Shaping a minibinder against a release factor methyltransferase

A tyrosine sits on a loop of our target, release factor glutamine methyltransferase from Methylacidiphilum, in a site that mixes hydrophobic side chains with acidic ones. Facing it is a helical minibinder of 75 residues. Every structure and outcome here is computed, and no binding has been measured.

The target sequence: MTESRQLFKKALAYLEEKNIDSPRLSCELIFSDALQIDRLALYTNPSSSLESKIADLIWERVERRARGEPVAYILGYSLFYGEKFWISPAVLIPRPETEFVVESAMELLPRLTGPVLDIGTGSGAIAVTIAQAYPNLSFYGTDICSNALQIAEKNKKKLKNLFFYQDNLLDRPPCDFFELMIANLPYLPSEIIPQLSPEIQFEPRIALDGGKDGLELIRKFIPQAKNRCRYLILEIGDGQFLPVKQLLVDHGFSVVQVKKDLSQMERVVIGKYRG

The starting binder, our first lead: MEKKDLWKIAKEIRKFALEQFKKTKFDKEYAGSLLFEYAMKLHKEKGVDKEFLFEMYDILYDFFVKYSNGEVKFN

This is the structural model for those sequences.
Amino acid sequence: MTESRQLFKKALAYLEEKNIDSPRLSCELIFSDALQIDRLALYTNPSSSLESKIADLIWERVERRARGEPVAYILGYSLFYGEKFWISPAVLIPRPETEFVVESAMELLPRLTGPVLDIGTGSGAIAVTIAQAYPNLSFYGTDICSNALQIAEKNKKKLKNLFFYQDNLLDRPPCDFFELMIANLPYLPSEIIPQLSPEIQFEPRIALDGGKDGLELIRKFIPQAKNRCRYLILEIGDGQFLPVKQLLVDHGFSVVQVKKDLSQMERVVIGKYRG
Amino acid sequence: MEKKDLWKIAKEIRKFALEQFKKTKFDKEYAGSLLFEYAMKLHKEKGVDKEFLFEMYDILYDFFVKYSNGEVKFN
């Protein structure tokens, strides 16, 4: 019989020894999921004996985390905007900074009446979140990867105002015009990806790789969006604001807002098509 | 609390967290304690969803840690 608090201390020390990022949070998520309890209950409940089956499951998941596997792939889900989203290795795990994209959309949506498109929708985290909030608007999500769209469909559940299609950027969009396009495209320079943390190496390369300078997909997308939307929201990487602003201006957009992330890096660019 | 209004709560929590982090002279443990208390207050007083508040706390506390380790900047 294994006591729950003893196992937790062992797991935490083990992940710390392995230099795993956020080791306490990883343990909290793994344990609370396996025990089917609230995270606070890990600390407020008395220590209890664990069935060997549950203890073995917990430790197997701790071993996966110790090898660098992201908790979202271990558990098969991640939280985004306070909601559970199903996740698999076919999709990028939604990033904390992508919540600024949602925030930007939420500021505009009260003024919009027409359709919204989320390009490169992945797990559907952005599209599902905003479609739930505005049931009277029509939302579309596209991705080049059909396996990603299977996850997005699972996350859509019973929403009636959200539709997913396979597409490469704007090759065959579901409408001729969108009041808002949102794009969180791969923007990492190809050469830096192998140097990033072990967790990143578990995610699909196609969801990360923005080509040599990180801008290949954004550079292809912006001309396609010309005269096809009223507003455009882009997530961008570190140091990409000035070249992305130039691309937008060159194709008839003005930059009406820029949002910075917690580190004060330009992260979200909002454009308006001027003609 | 309506889902369409959660982004306003997210802005409030971020502002509070960054202000406390500065006020405590970048003491991640003390700022983290103040942030957790504030999150629980929002849950009790405004009915903000607990899972959303845990997510925001996790994001912001992770930022405090990374700043303390020199991994990110705060400008």

Is the L6Y variant a poorer binder than the current lead? No, it is predicted to be equivalent. In the binder's first helix, L6 only grazes target Y81, whereas tyrosine rests against it. Binder F63 meanwhile loses contact with target S263. The added packing brings no net gain, so we keep leucine.

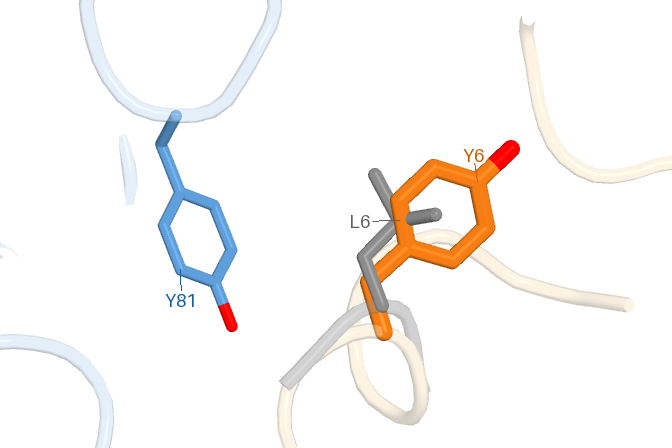
L6Y beside target Y81, with the old side chain gray, the new one orange and the target blue. Throughout, dashed lines are the polar contacts of just the one model drawn; the text goes by what most predictions agree on, which may be fewer bonds.

Is K66H good or bad for binding? Very bad, by prediction. K66, in the binder's third helix, brushes target D21, and histidine finds no lasting partner. Binder K3, R14 and E55 also lose packing against target E83, L262 and Y81 respectively, so the harm may come from a wider shift.

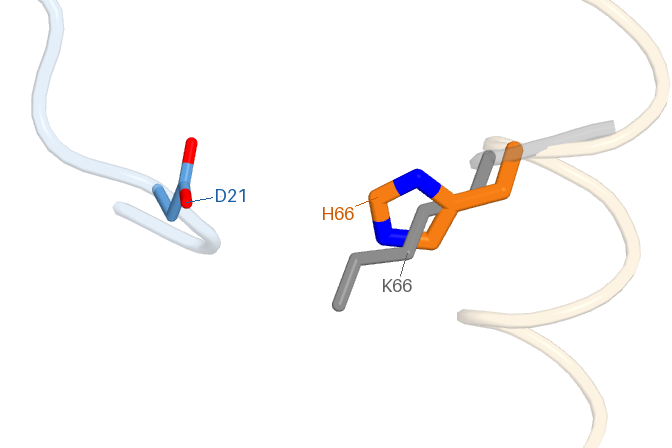
K66H near target D21.

What do you think: does R14H+F63T make the binder stick better? No, predicted binding is far worse. In the current lead, first-helix R14 lies against target F100 and L262 and forms a salt bridge with E103, while third-helix F63 covers target L262 and S263. The variant cannot be placed reliably, and we cannot divide the blame.

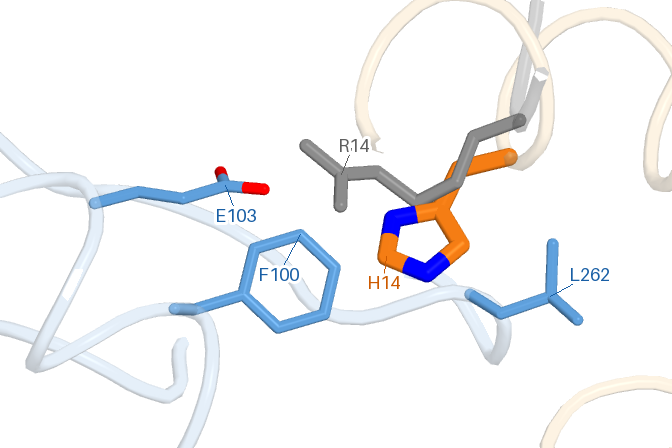
R14H with target F100, E103 and L262.

How would you characterise the effect of E55V? Strongly unfavourable for modelled binding. Binder E55, in the third helix, nestles against target L79, F80 and Y81 and hydrogen-bonds to the backbone of Y81 and G82. With valine, no convincing complex emerges. Those hydrogen bonds, which its side chain cannot make, probably outweigh any repulsion from nearby target E99.

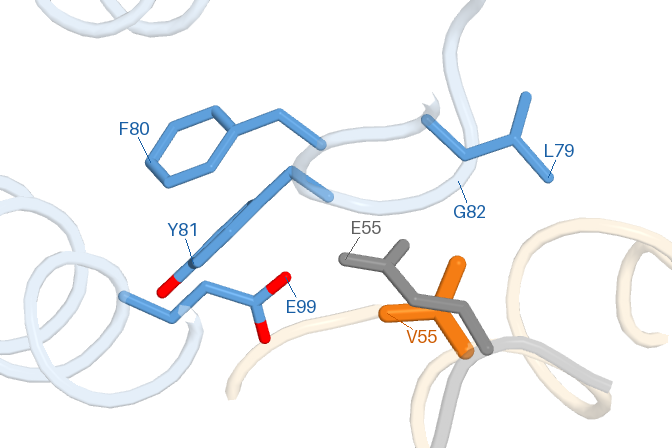
E55V with target L79, F80, Y81, G82 and E99.

Could E51N+F63L boost binding? No, it is expected to reduce it sharply. Asparagine removes a third-helix negative charge near target D38, and leucine shrinks the side chain meeting target L262 and S263. The binder's placement becomes uncertain. Losing the aromatic ring is a plausible cause, though this pair cannot establish that.

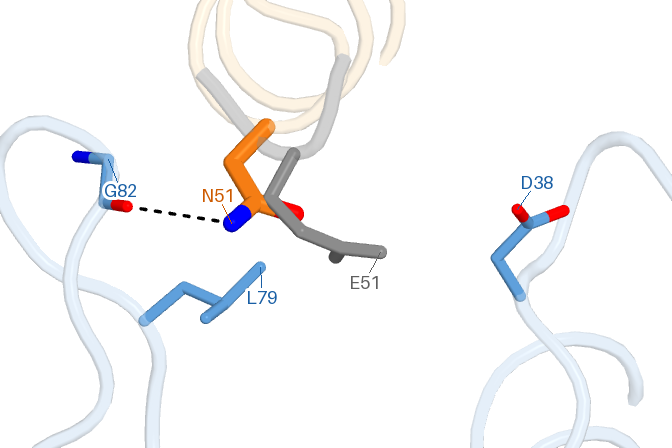
E51N with target D38, L79 and G82.

Is the R14F variant a poorer binder than the current lead? Yes, far poorer in the prediction, with no dependable bound arrangement. Phenylalanine might suit target F100 and L262, but it cannot replace arginine's salt bridge to target E103. Hydrophobic bulk alone seems insufficient.

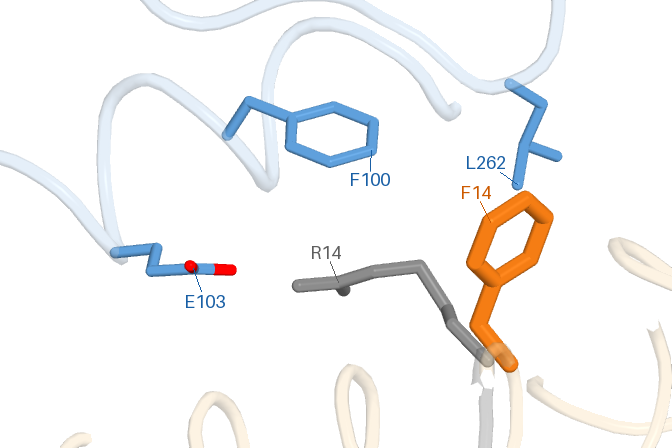
R14F laid onto the earlier design's pose, with target F100, E103 and L262.

Good or bad for binding: R14E? Very bad, the prediction says. The design settles into no trustworthy position, so we reason from the old contacts: an acid replacing the arginine that pairs with target E103 would probably turn attraction into repulsion.

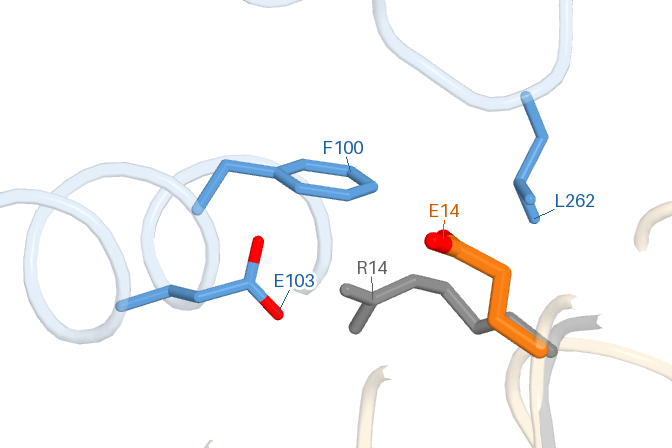
R14E with target F100, E103 and L262.

In your view, does K11H make the binder stick better? No, computed binding stays roughly where it was. First-helix K11 touches target E103 and forms a salt bridge with E107, but also sits near the target's positive K259. Histidine holds no steady contact, and binder K3 and F63 shed some packing. Perhaps lost attraction and relieved repulsion cancel. We keep lysine.

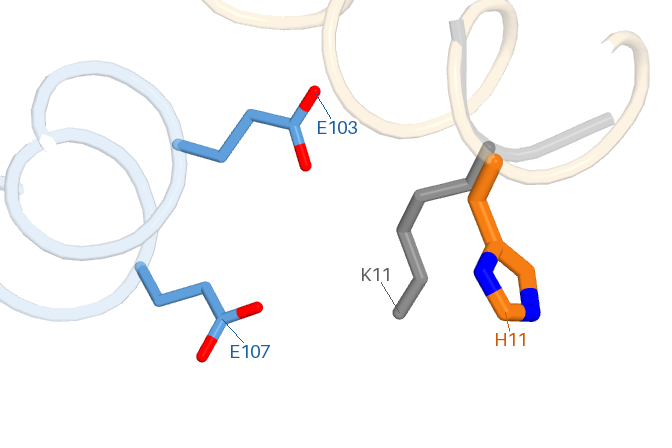
K11H with target E103 and E107.

What is the effect of R14Y on binding? Unfavourable: predicted binding suffers greatly, and the docking is unreliable. Tyrosine offers a ring for target F100 and L262 and a hydroxyl that can donate a hydrogen bond, but apparently neither substitutes for a positive charge beside target E103.

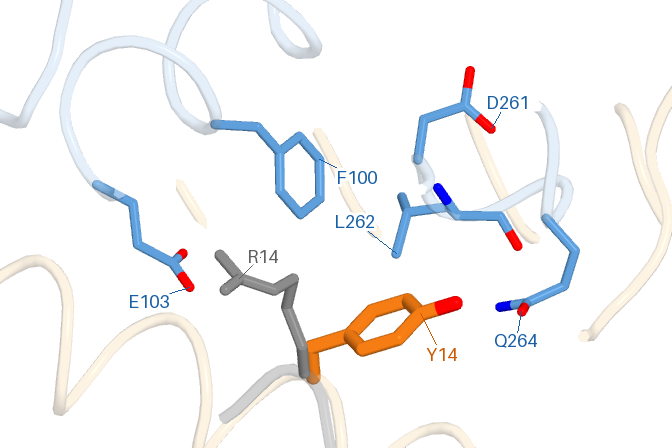
R14Y laid onto the earlier design's pose, with target F100, E103, D261, L262 and Q264.

Could K4E+R14K strengthen binding? No, it is predicted to weaken it. First-helix K4 lies against target A133 and Y134, whereas glutamate only skims Y134. Lysine at binder position 14 keeps target L262, but leaves F100 and pairs with E99 instead of E103. New packing of binder L18 on target L262 and binder F54 on target R39 does not compensate. The setback is milder than with the other R14 replacements, suggesting that charge helps, but either change could cause it.

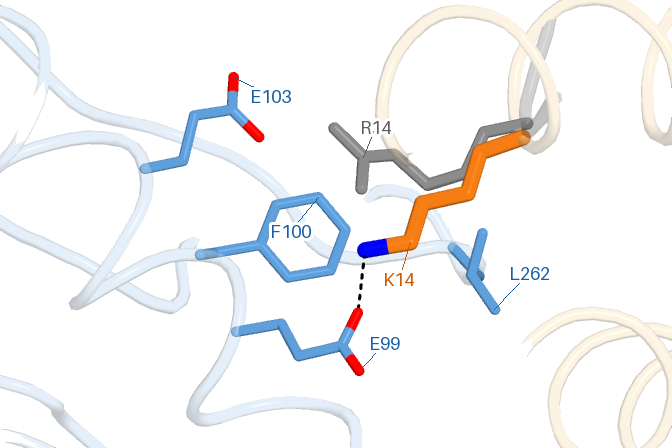
R14K with target E99, F100, E103 and L262.

Is L60V+V72L a poorer binder than the current lead? Yes, much poorer as modelled. Third-helix L60 presses on target L262, which the shorter valine hardly reaches. On a binder loop, V72 has a faint contact with target S263 that leucine loses, and binder K3 stops packing against target E83. Looser packing around L262 may be responsible, though neither change is tested alone.

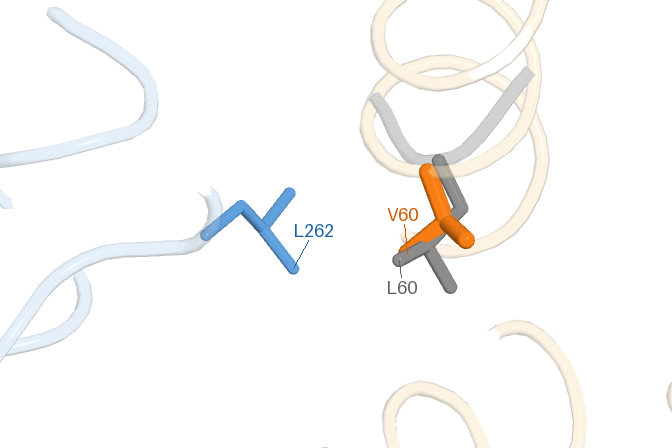
L60V beside target L262.

Is F52V+K66R good or bad for binding? The computed result is very bad, with no clear binding position. In the third helix, valine removes the ring lying over target Y81 and G82, while arginine preserves the positive charge near target D21. The lost ring seems the likelier cause, but that is an inference.

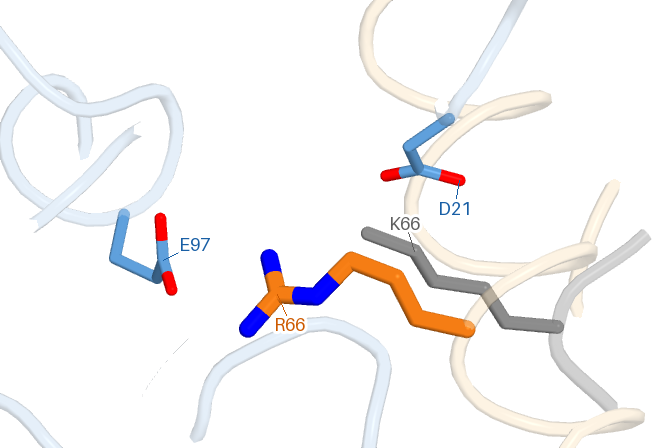
K66R with target D21 and E97.

Would you expect E51Y to make the binder stick better? No, predicted binding barely moves. Tyrosine removes the like-charge encounter with target D38 but makes only glancing contact with target L79 and G82. That repulsion apparently costs little, and the current lead stands.

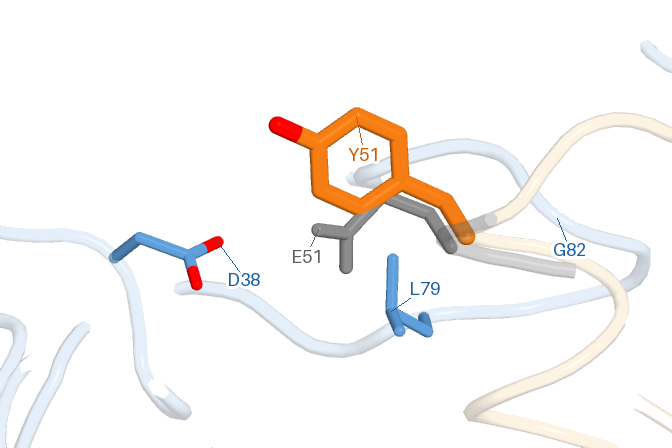
E51Y with target D38, L79 and G82.

How would you describe the effect of W7Y+F54L? Favourable: predicted binding improves. In the first helix, tyrosine keeps tryptophan's packing against target E103, M106 and E107 and adds a backbone hydrogen bond with target Y81. In the third, leucine meets target L40 as phenylalanine does. Binder K3 trades packing on target E83 for A133, and binder F63 releases target S263. The new hydrogen bond may help, but credit belongs to the pair, and both changes enter the current lead.

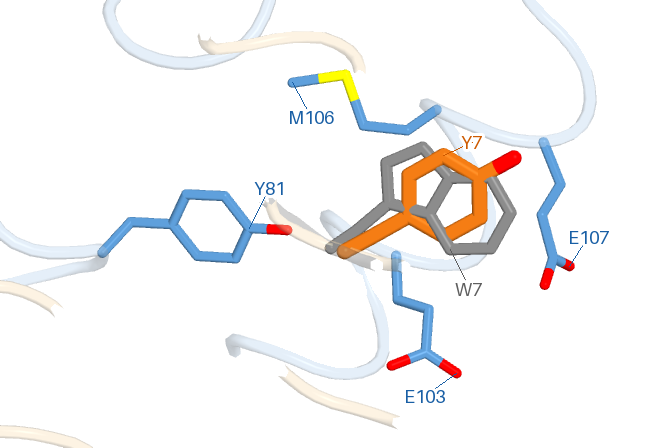
W7Y with target Y81, E103, M106 and E107.

Could L6M+Y7D boost binding? No, a steep fall is predicted, and the complex is poorly defined. Methionine replaces a leucine that scarcely reaches target Y81. Aspartate removes the ring at binder position 7 and brings negative charge toward target E103 and E107, a likely mismatch, although the two effects are not separated.

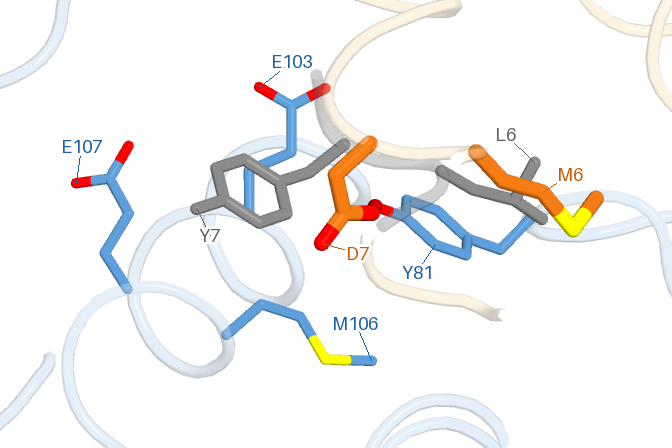
L6M+Y7D with target Y81, E103, M106 and E107.

Is R14E+F63M a poorer binder than the current lead? Yes, far poorer by prediction, with no reliable placement. Both original side chains touch target L262, and arginine also pairs with target E103. R14E alone badly harms the starting design, so we learn little about the methionine.

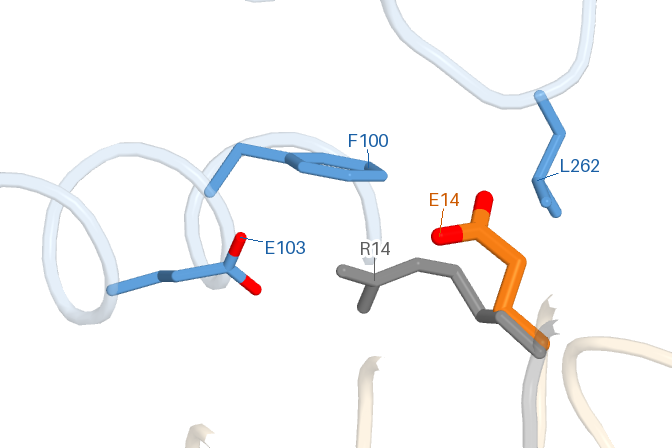
R14E laid onto the earlier design's pose, with target F100, E103 and L262.

Good or bad for binding: M56Q? Good, according to the prediction. Third-helix M56 merely brushes target E99, whereas glutamine hydrogen-bonds to it. An amide of similar length probably suits that carboxylate better than a largely nonpolar side chain does. This change joins the current lead.

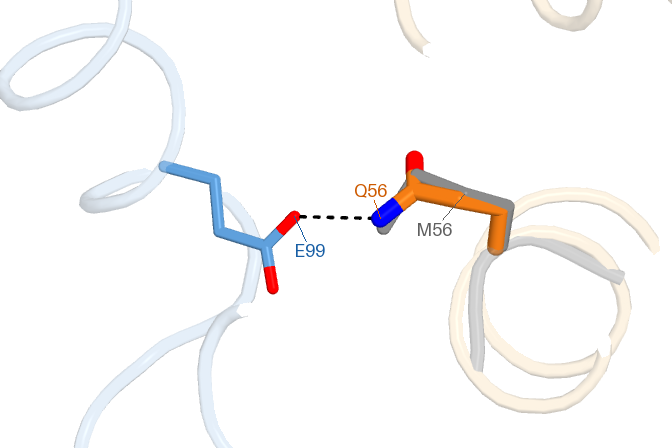
M56Q beside target E99.

The best design is therefore W7Y+F54L+M56Q, predicted to bind far better than the start, with a confidently modelled interface.

Its sequence: MEKKDLYKIAKEIRKFALEQFKKTKFDKEYAGSLLFEYAMKLHKEKGVDKEFLLEQYDILYDFFVKYSNGEVKFN

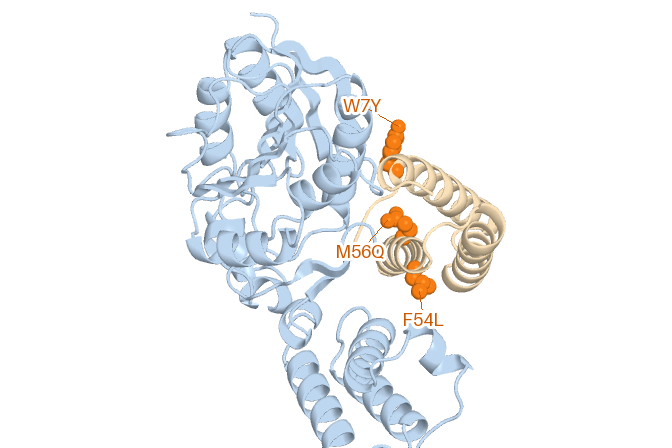
The final complex, with the target pale blue, the binder pale orange and the side chains changed by W7Y+F54L+M56Q as orange spheres.

So what does this target want? Along its acidic helix, the predictions favour arginine at binder position 14, pairing with target E103 while lying against F100 and L262, and glutamine at position 56 to hydrogen-bond with target E99. They also favour binder Y7 on that helix, in combination with L54 against target L40. At the target's Y81 loop, they favour binder E55 for its bonds to the backbone, probably supported by the ring of F52. Large hydrophobic side chains at binder positions 60 and 63 appear to suit target L262, though that evidence comes from paired changes.

Binder positions 6, 11 and 51 each tolerate a substitution without predicted gain. The predictions argue against aromatic or acidic residues at 14, valine at 55 and histidine at 66, and, less certainly, against an acid at 7 or smaller side chains at 52, 60 and 63.